Designing a minibinder against a cupin domain-containing protein

The target was a cupin domain-containing protein from Gammaproteobacteria.

Target sequence: MALVLNVQNAIIPEHKHEHETATSILKGSLKLTVNNRIVYLHAGDSFIIPSWAVHHAIALEPSEVIDVYTPVREDYVARQNGVIKTYL

Starting binder sequence: GPHIIEDKNGNKAFALPLGRSSPEEQVEYSKEFAEFIKERIKKYKNNPAAQAFYVEQYKVHVQKAIASKDKKFIKVALEKLEEVEKVLASQ

In silico complex, binder last:
């Protein structure tokens, strides 16, 4: 489980990964894009990205989200200049 | 509604926009989300960790329904959780 703190306009670049990911938005809003389809998500919303699904997102305002993964992400090292910081 | 978002490789994401939803949408999303979860459970017949992950996401949804105190939302979410758990048990 990761707590992710995004500044406004933080970009989660287009990527894919093996981990099934569930995201719950606690505060703020995101613009999520999957295969050119855009979804706007706000506090109280959630989304699930299955393994290997290609996606990217932009934080439209300062945002706080919780990410949950399977299998476990053992790498808590945030990308440099990245928007993901991980703690519980 | 079309909360299933398919990428170019046929992988399906699911968006659950409960934060601004009406009671009618909450009921409909509960049904749609349950179908998505059941499909993912069947896909992962030989991967108990992935199956458990998806069941847990539906349980989180049920907790949101309980917190809402909306009687119809709670009833449908609980009925659908029972369906999800039956699909898991049949694997």
């Amino acid at each position: 489980m990761a707590l992710v703190l995004n500044v406004q306009n933080a970009i989660i670049p287009e990527h894919k990964h093996e981990h099934e990911t569930a995201t719950s938005i606690l505060k703020g809003s995101l613009k999520l894009t999957v295969n050119n389809r855009i979804v706007y998500l706000h506090a109280g919303d959630s989304f699930i990205i299955p393994s290997w699904a290609v996606h990217h997102a932009i934080a439209l305002e300062p945002s706080e989200v919780i990410d949950v993964y399977t299998p476990v992400r053992e790498d808590y090292v945030a990308r440099q200049n990245g928007v993901i910081k991980t703690y519980l | 509604g079309p909360h299933i978002i398919e990428d170019k490789n046929g992988n399906k994401a699911f968006a659950l926009p409960l934060g601004r939803s009406s009671p009618e949408e909450q009921v409909e999303y509960s049904k749609e989300f349950a179908e998505f979860i059941k499909e993912r459970i069947k896909k992962y017949k030989n991967n108990p960790a992935a199956q458990a992950f998806y069941v847990e996401q539906y349980k989180v949804h049920v907790q949101k329904a309980i917190a809402s105190k909306d009687k119809k939302f709670i009833k449908v979410a609980l009925e659908k959780l029972e369906e999800v758990e039956k699909v898991l048990a049949s694997q």

All structures and outcomes described here were computed from predicted models of the binding interface, rather than measured.

The first candidate made the swaps F36W and F53H in the binder, and they appeared highly unfavorable to predicted binding. In the starting design, binder F36 in the first helix had rested on target I48, while F53 in the second helix had covered target E20, T21, A22, V68, Y69 and T70. The candidate could not be placed reliably on the target. A smaller, more polar histidine may have covered that broad strand surface poorly, or tryptophan may have been too bulky.

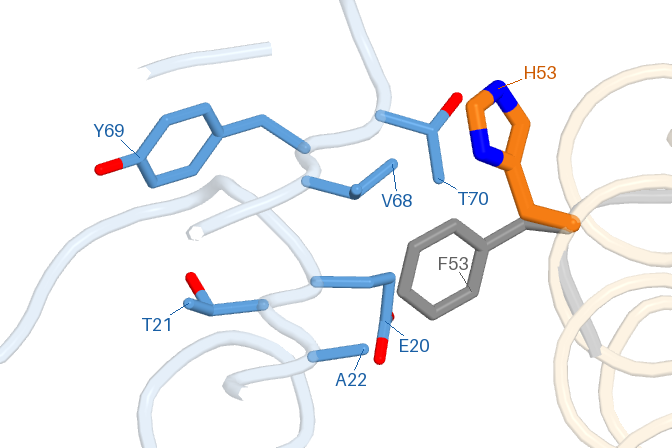
F53H laid onto the earlier pose, with the old side chain gray, the new one orange, and target residues, including E20, A22 and V68, blue. The close-ups each come from a single predicted structure, whose polar contacts are dashed; the description keeps to bonds found in a majority of the models.

L16Q with R40L made predicted binding much weaker. L16, in the binder's second strand, had formed a backbone hydrogen bond with target S46, and R40, in its first helix, had grazed target E20 and P50. No dependable complex emerged. Glutamine can make the same backbone bond, so the cause may have been lost hydrophobic support for the strand, or lost positive charge near the acidic E20.

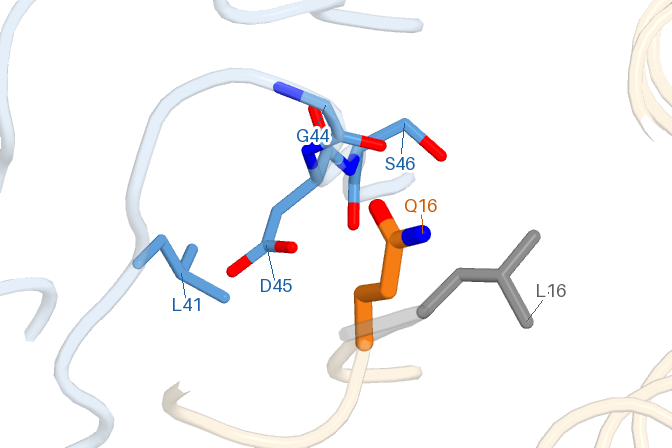
L16Q overlaid on the earlier pose, beside target L41, D45 and S46.

The candidate carrying L18R and R40Q was predicted to perform far worse than the current lead, still the starting design. Binder L18, in a loop, had hydrogen-bonded through its backbone to target D45. The new binding arrangement was uncertain. Binder position 40 had again lost its charge, but that effect could not be separated from the arrival of arginine in the loop.

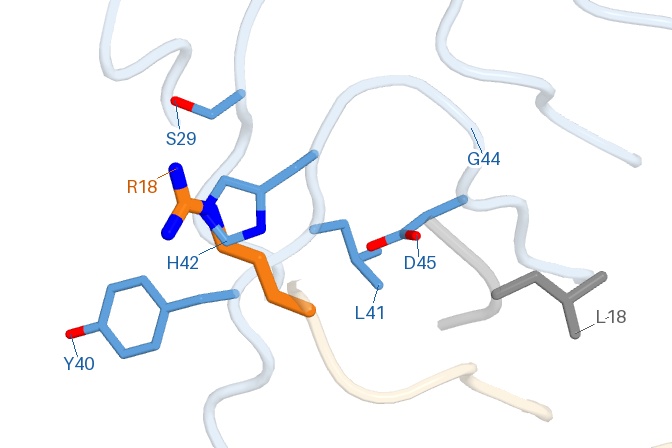
L18R overlaid on the earlier pose, near target Y40, H42 and D45.

Placed in the current lead, P17R and F53Y seemed strongly unfavorable to modelled binding. The binder's loop residue P17 had only brushed target D45, but proline may have stiffened the loop usefully. Tyrosine added a hydroxyl to the closely packed ring at binder position 53, and burying such a group without a partner is costly. Both explanations remained tentative, since the candidate had no trustworthy placement.

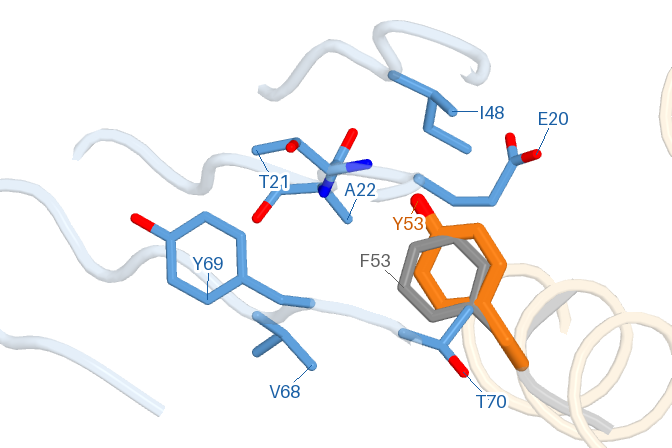
F53Y superimposed on the earlier pose, among target E20, A22, I48 and V68.

Together, L18T and K64Y greatly weakened computed binding. K64, in the binder's second helix, had lain at the fringe of target S24, G44 and S46. The model settled on no clear complex. Branched threonine might have distorted the loop that bonded to target D45, or tyrosine might have fitted poorly at the rim.

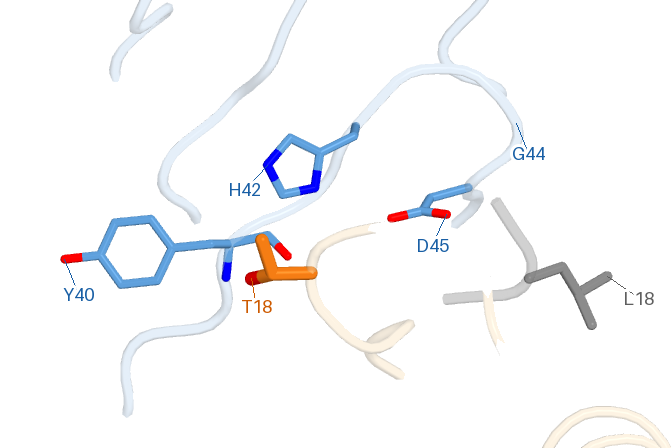
L18T superimposed on the earlier pose, near target H42, G44 and D45.

The L18Y and R40K form was predicted to perform on a par with the current lead. Binder Y18 kept the backbone bond to target D45, K40 lightly touched target P50, and binder K64 gained a hydrogen bond to the backbone of target G44. Leucine thus seemed dispensable at position 18, and lysine may have been tolerated at 40 because it preserved the charge. Neither swap was kept.

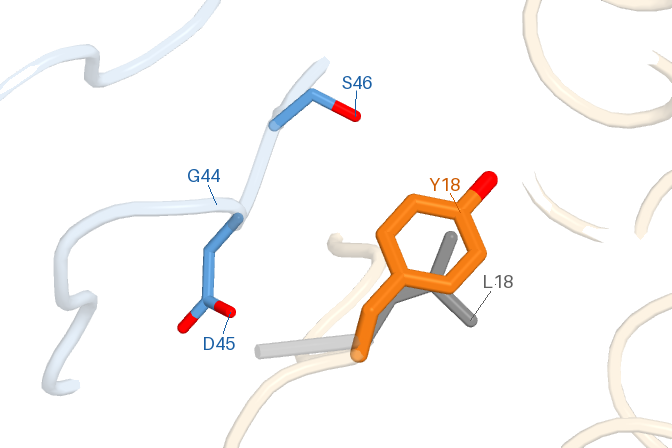
L18Y beside target G44, D45 and S46.

A13L and G19F appeared very damaging to predicted binding. A13, in the binder's second strand, had made glancing contact with target V34, I48, I49 and P50, while the backbone of loop residue G19 had bonded to target D45. Both swaps put large side chains where small residues had approached the target, so crowding was a plausible reason why no convincing complex formed.

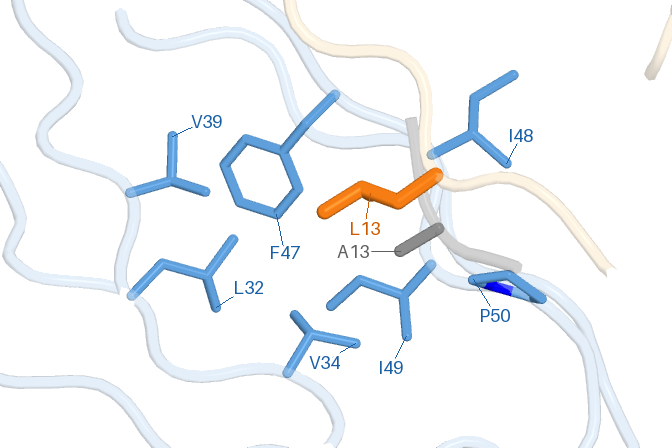
A13L among target V34, F47, I48, I49 and P50.

D7Q with Y54N made modelled binding far weaker. D7, in the binder's first strand, had lain against target N35. Y54, in its second helix, had hydrogen-bonded to target E20 and pressed against both E20 and I48. The new contacts could not be established. Asparagine was probably too short to do the tyrosine's work, although D7Q may also have contributed.

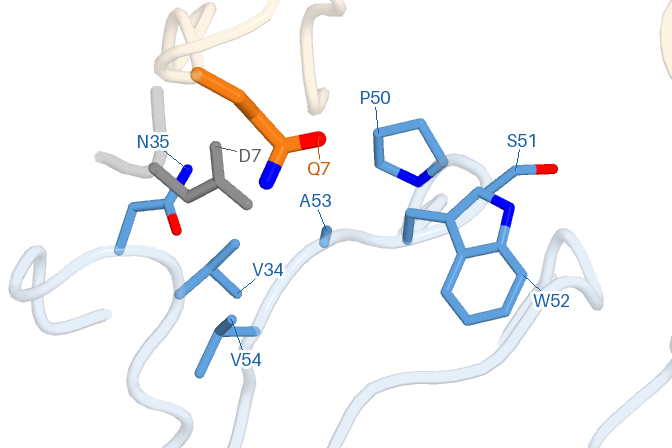
D7Q near target V34, N35 and the stretch from P50 to V54.

The candidate with N11D and Y54F fared far worse in prediction than the current lead. N11, in the binder's second strand, had skimmed target loop residues S51, W52 and A53. Phenylalanine retained the ring at binder position 54 but lacked the hydroxyl that had bonded to target E20. The absence of a reliable complex suggested that this bond mattered, unless the new charge at position 11 was responsible.

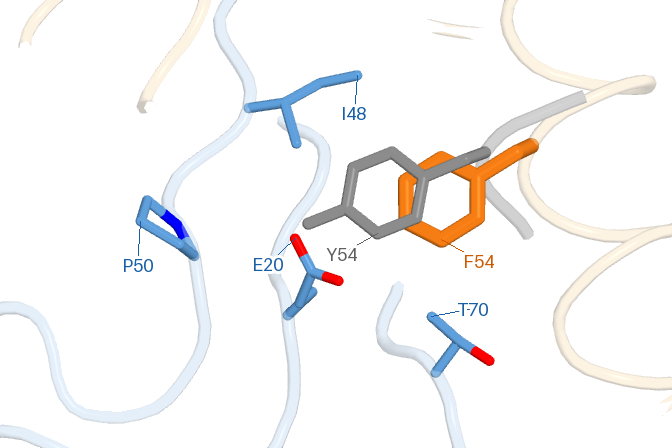
Y54F with target E20, I48, P50 and T70.

In the current lead, F14Y and A49L looked highly unfavorable to computed binding. F14, in the binder's second strand, had paired backbone to backbone with target I48, and A49, in its second helix, had just reached target T70. The candidate's position was unresolved. The old contacts did not explain this, since tyrosine offers the same backbone groups.

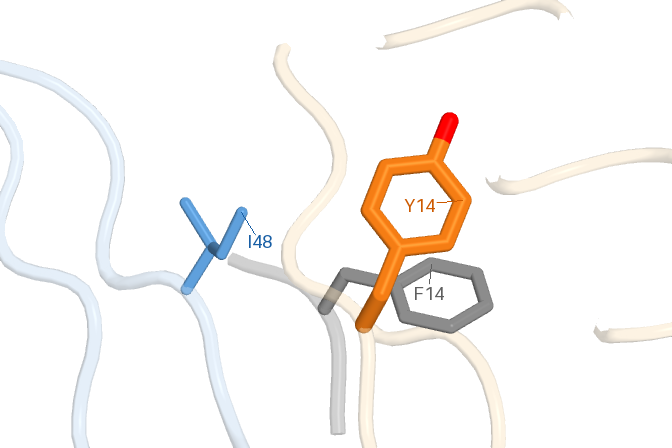
F14Y next to target I48.

L18K with F33I sharply reduced predicted binding. F33, in the binder's first helix, had joined F36, Y54 and Q57 around target I48. No credible docking was found. Isoleucine is hydrophobic but lacks the reach and flat face of phenylalanine, so it may have left a gap in that cluster. The share due to the loop lysine was unknown.

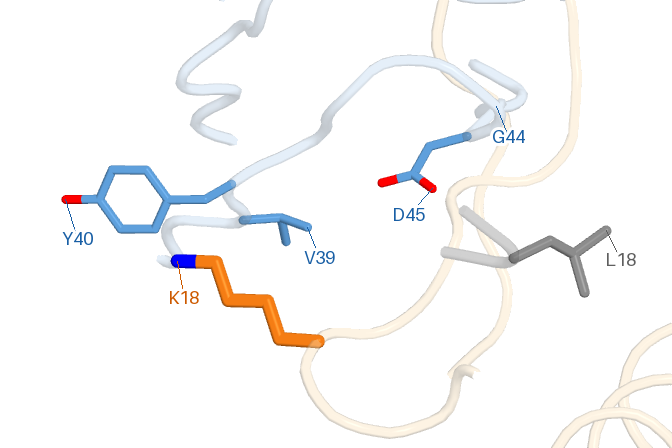
L18K laid onto the earlier pose, near target V39, Y40, G44 and D45.

The G19S and N47D form was predicted to perform far better than the current lead. Binder S19 kept the backbone bond to target D45 and added a side-chain hydrogen bond to it. Binder K64 also gained a bond to the backbone of target G44, while binder loop position 47 had no lasting target contact before or after. A small hydroxyl suits a nearby carboxylate, making serine the likelier contributor, though an indirect effect of N47D remained possible. This candidate became the current lead.

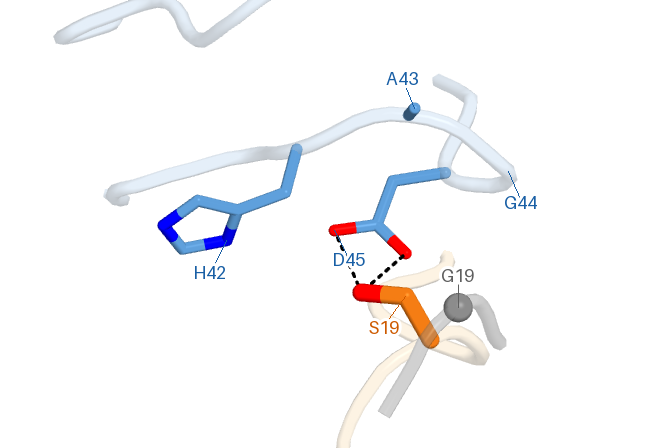
G19S beside target H42, A43, G44 and D45.

Added to that lead, I5M and A50K seemed favorable to predicted binding. In the binder's first strand, I5 had nestled against target V34, R37 and V39, and the longer, flexible methionine reached target L32 as well. In the second helix, A50 had scarcely met target T70, whereas K50 lay against target E20 and formed a salt bridge with it. Binder R40 lost its own bridge to E20, and binder A15 gained packing on target V39. Fuller hydrophobic contact, the new charge pairing or both could have accounted for the gain. Both swaps were carried forward.

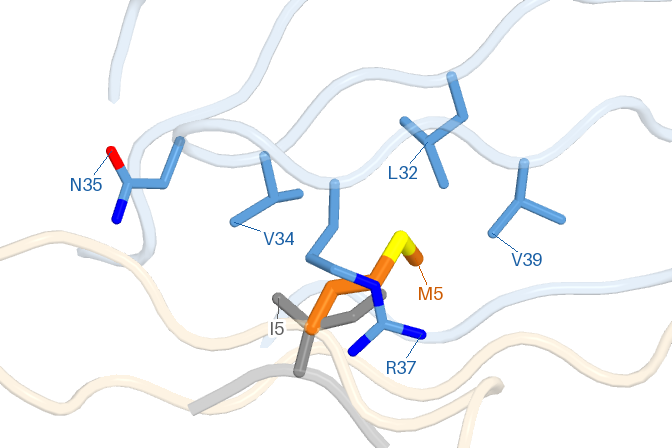
I5M among target L32, V34, R37 and V39.

F33S with R40I made computed binding much weaker. Binder S33 lost the hold that phenylalanine had on target I48, whereas I40 still leaned on target P50, as arginine did in the current lead. New packing between binder D7 and target V54 did not compensate. A hole in the cluster around I48 was the simplest reading, although position 40 had also lost its charge.

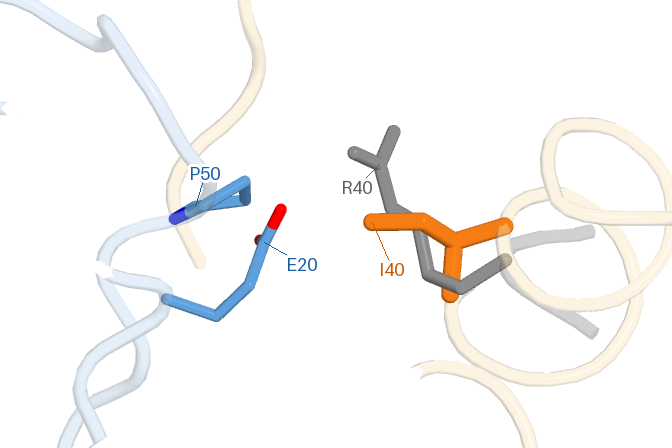
R40I near target E20 and P50.

The candidate bearing P2H and F33W performed far worse in the model than the current lead. P2, in the binder's opening loop, had made a backbone hydrogen bond to target R37, but histidine only grazed target R37 and V39. Binder W33 still contacted target I48, while binder A15 shifted from target V39 to L41. The larger ring may have displaced the binder's strand, or the lost bond may have been costly.

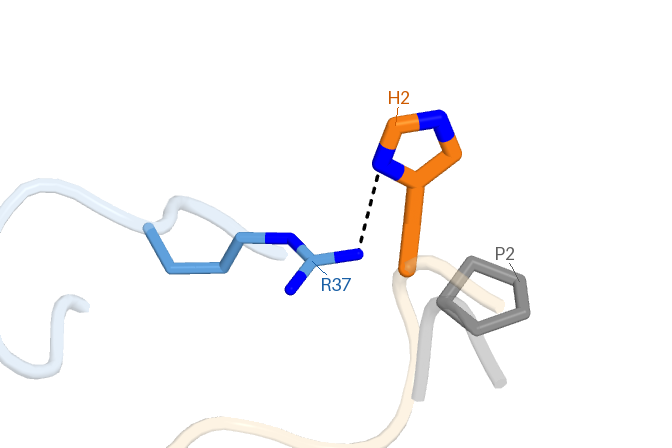
P2H beside target R37.

P2I and E6L appeared unfavorable to predicted binding. Binder position 2 again lost its bond to target R37, and binder K8 no longer rested on target N35. Position 6, in the first strand, stayed in only faint contact with target V34 and N35, so leucine added no evident packing. Proline's rigidity may have helped to orient the backbone toward R37.

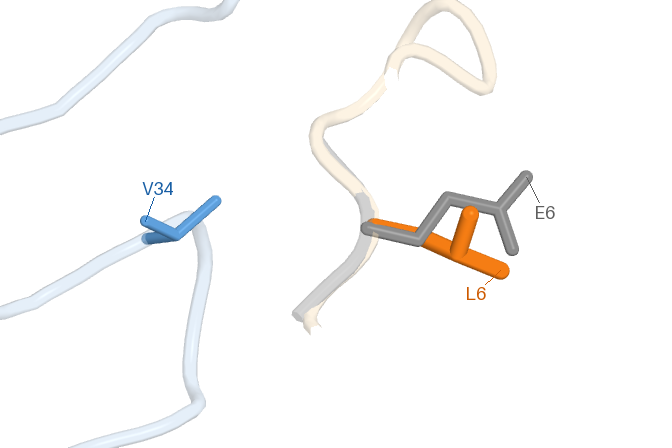
E6L next to target V34.

K12V with F53D made modelled binding far weaker. K12, in the binder's second strand, had made only slight contact with target P50, whereas binder F53 had spread across target E20 to A22 and V68 to T70. How the candidate would sit on the target remained unclear. Aspartate removed the ring and would have brought a negative charge close to target E20, so lost packing and repulsion were plausible causes, although a cost from K12V could not be excluded.

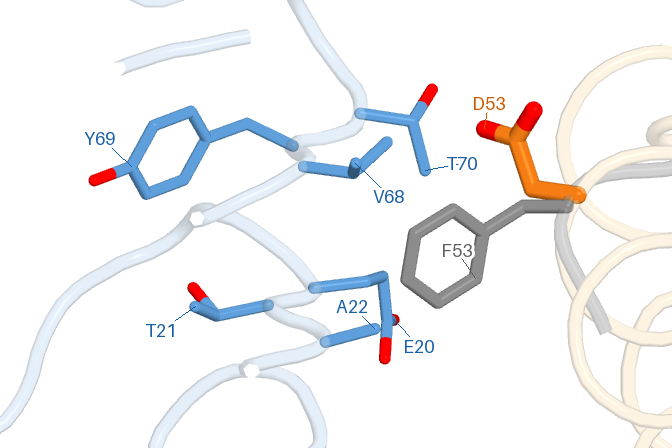
F53D laid onto the earlier pose, among target E20, T21, A22, V68, Y69 and T70.

The A15G and R40K form was expected to bind about as well as the current lead. In the binder's second strand, G15 gave up the packing on target V39 and merely brushed S46 and F47, while binder K40 loosened the contact with target P50. Binder M5 traded target L32 for F47, and binder N11 gained packing on target P50 and a bond to the backbone of S51. Binder D7 lost its bond to the backbone of target V54, and K8 its contact with target N35. Gains and losses apparently balanced, and the current lead was retained.

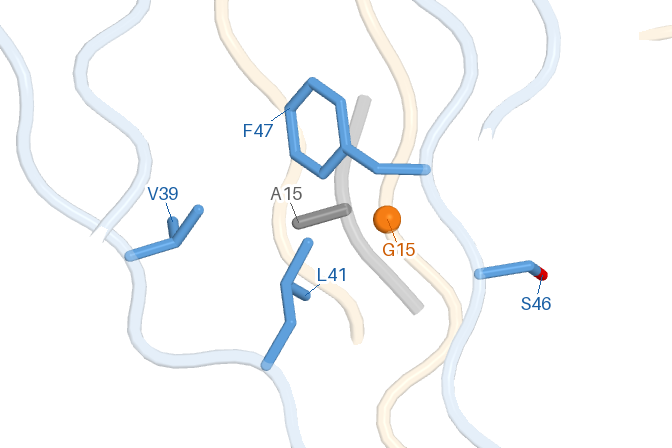
A15G among target V39, L41, S46 and F47.

The best design overall carried I5M, G19S, N47D and A50K, and was predicted to bind far better than the starting design, with a confidently modelled interface.

Final binder sequence: GPHIMEDKNGNKAFALPLSRSSPEEQVEYSKEFAEFIKERIKKYKNDPAKQAFYVEQYKVHVQKAIASKDKKFIKVALEKLEEVEKVLASQ

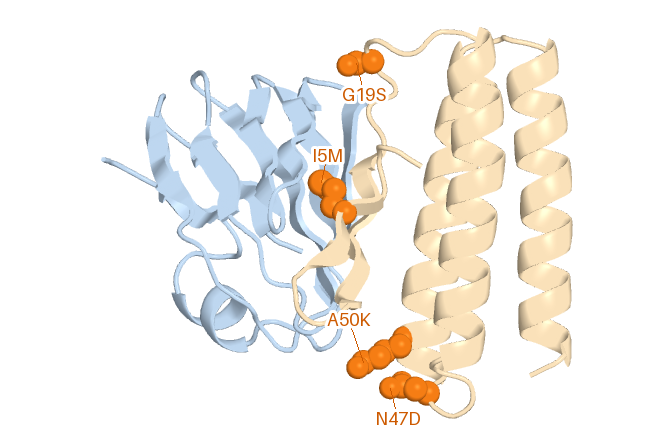
The whole final complex, with the target pale blue, the binder pale orange and the side chains that differ from the start as orange spheres.

The predictions favored a binder that paired a strand with the target's strand, through the backbones of binder F14 and L16 opposite target I48 and S46. They also favored aromatic cover from the helices: binder F33, F36 and Y54 around target I48, and F53 across the surface that included target A22 and V68. Every candidate that altered one of these rings fared far worse, even with a similar residue, although each carried a second swap.

Around that core, the models preferred polar partners for the target's acids: a small hydroxyl at binder position 19 for target D45, and the hydroxyls of binder Y44 and Y54 with the positive K50 for target E20. A long hydrophobic side chain at binder position 5 suited the patch at target L32, V34 and V39. Subject to the same caution about paired swaps, they favored keeping proline at binder position 2 and arginine or lysine at 40, and avoiding bulky side chains at 13 and 19.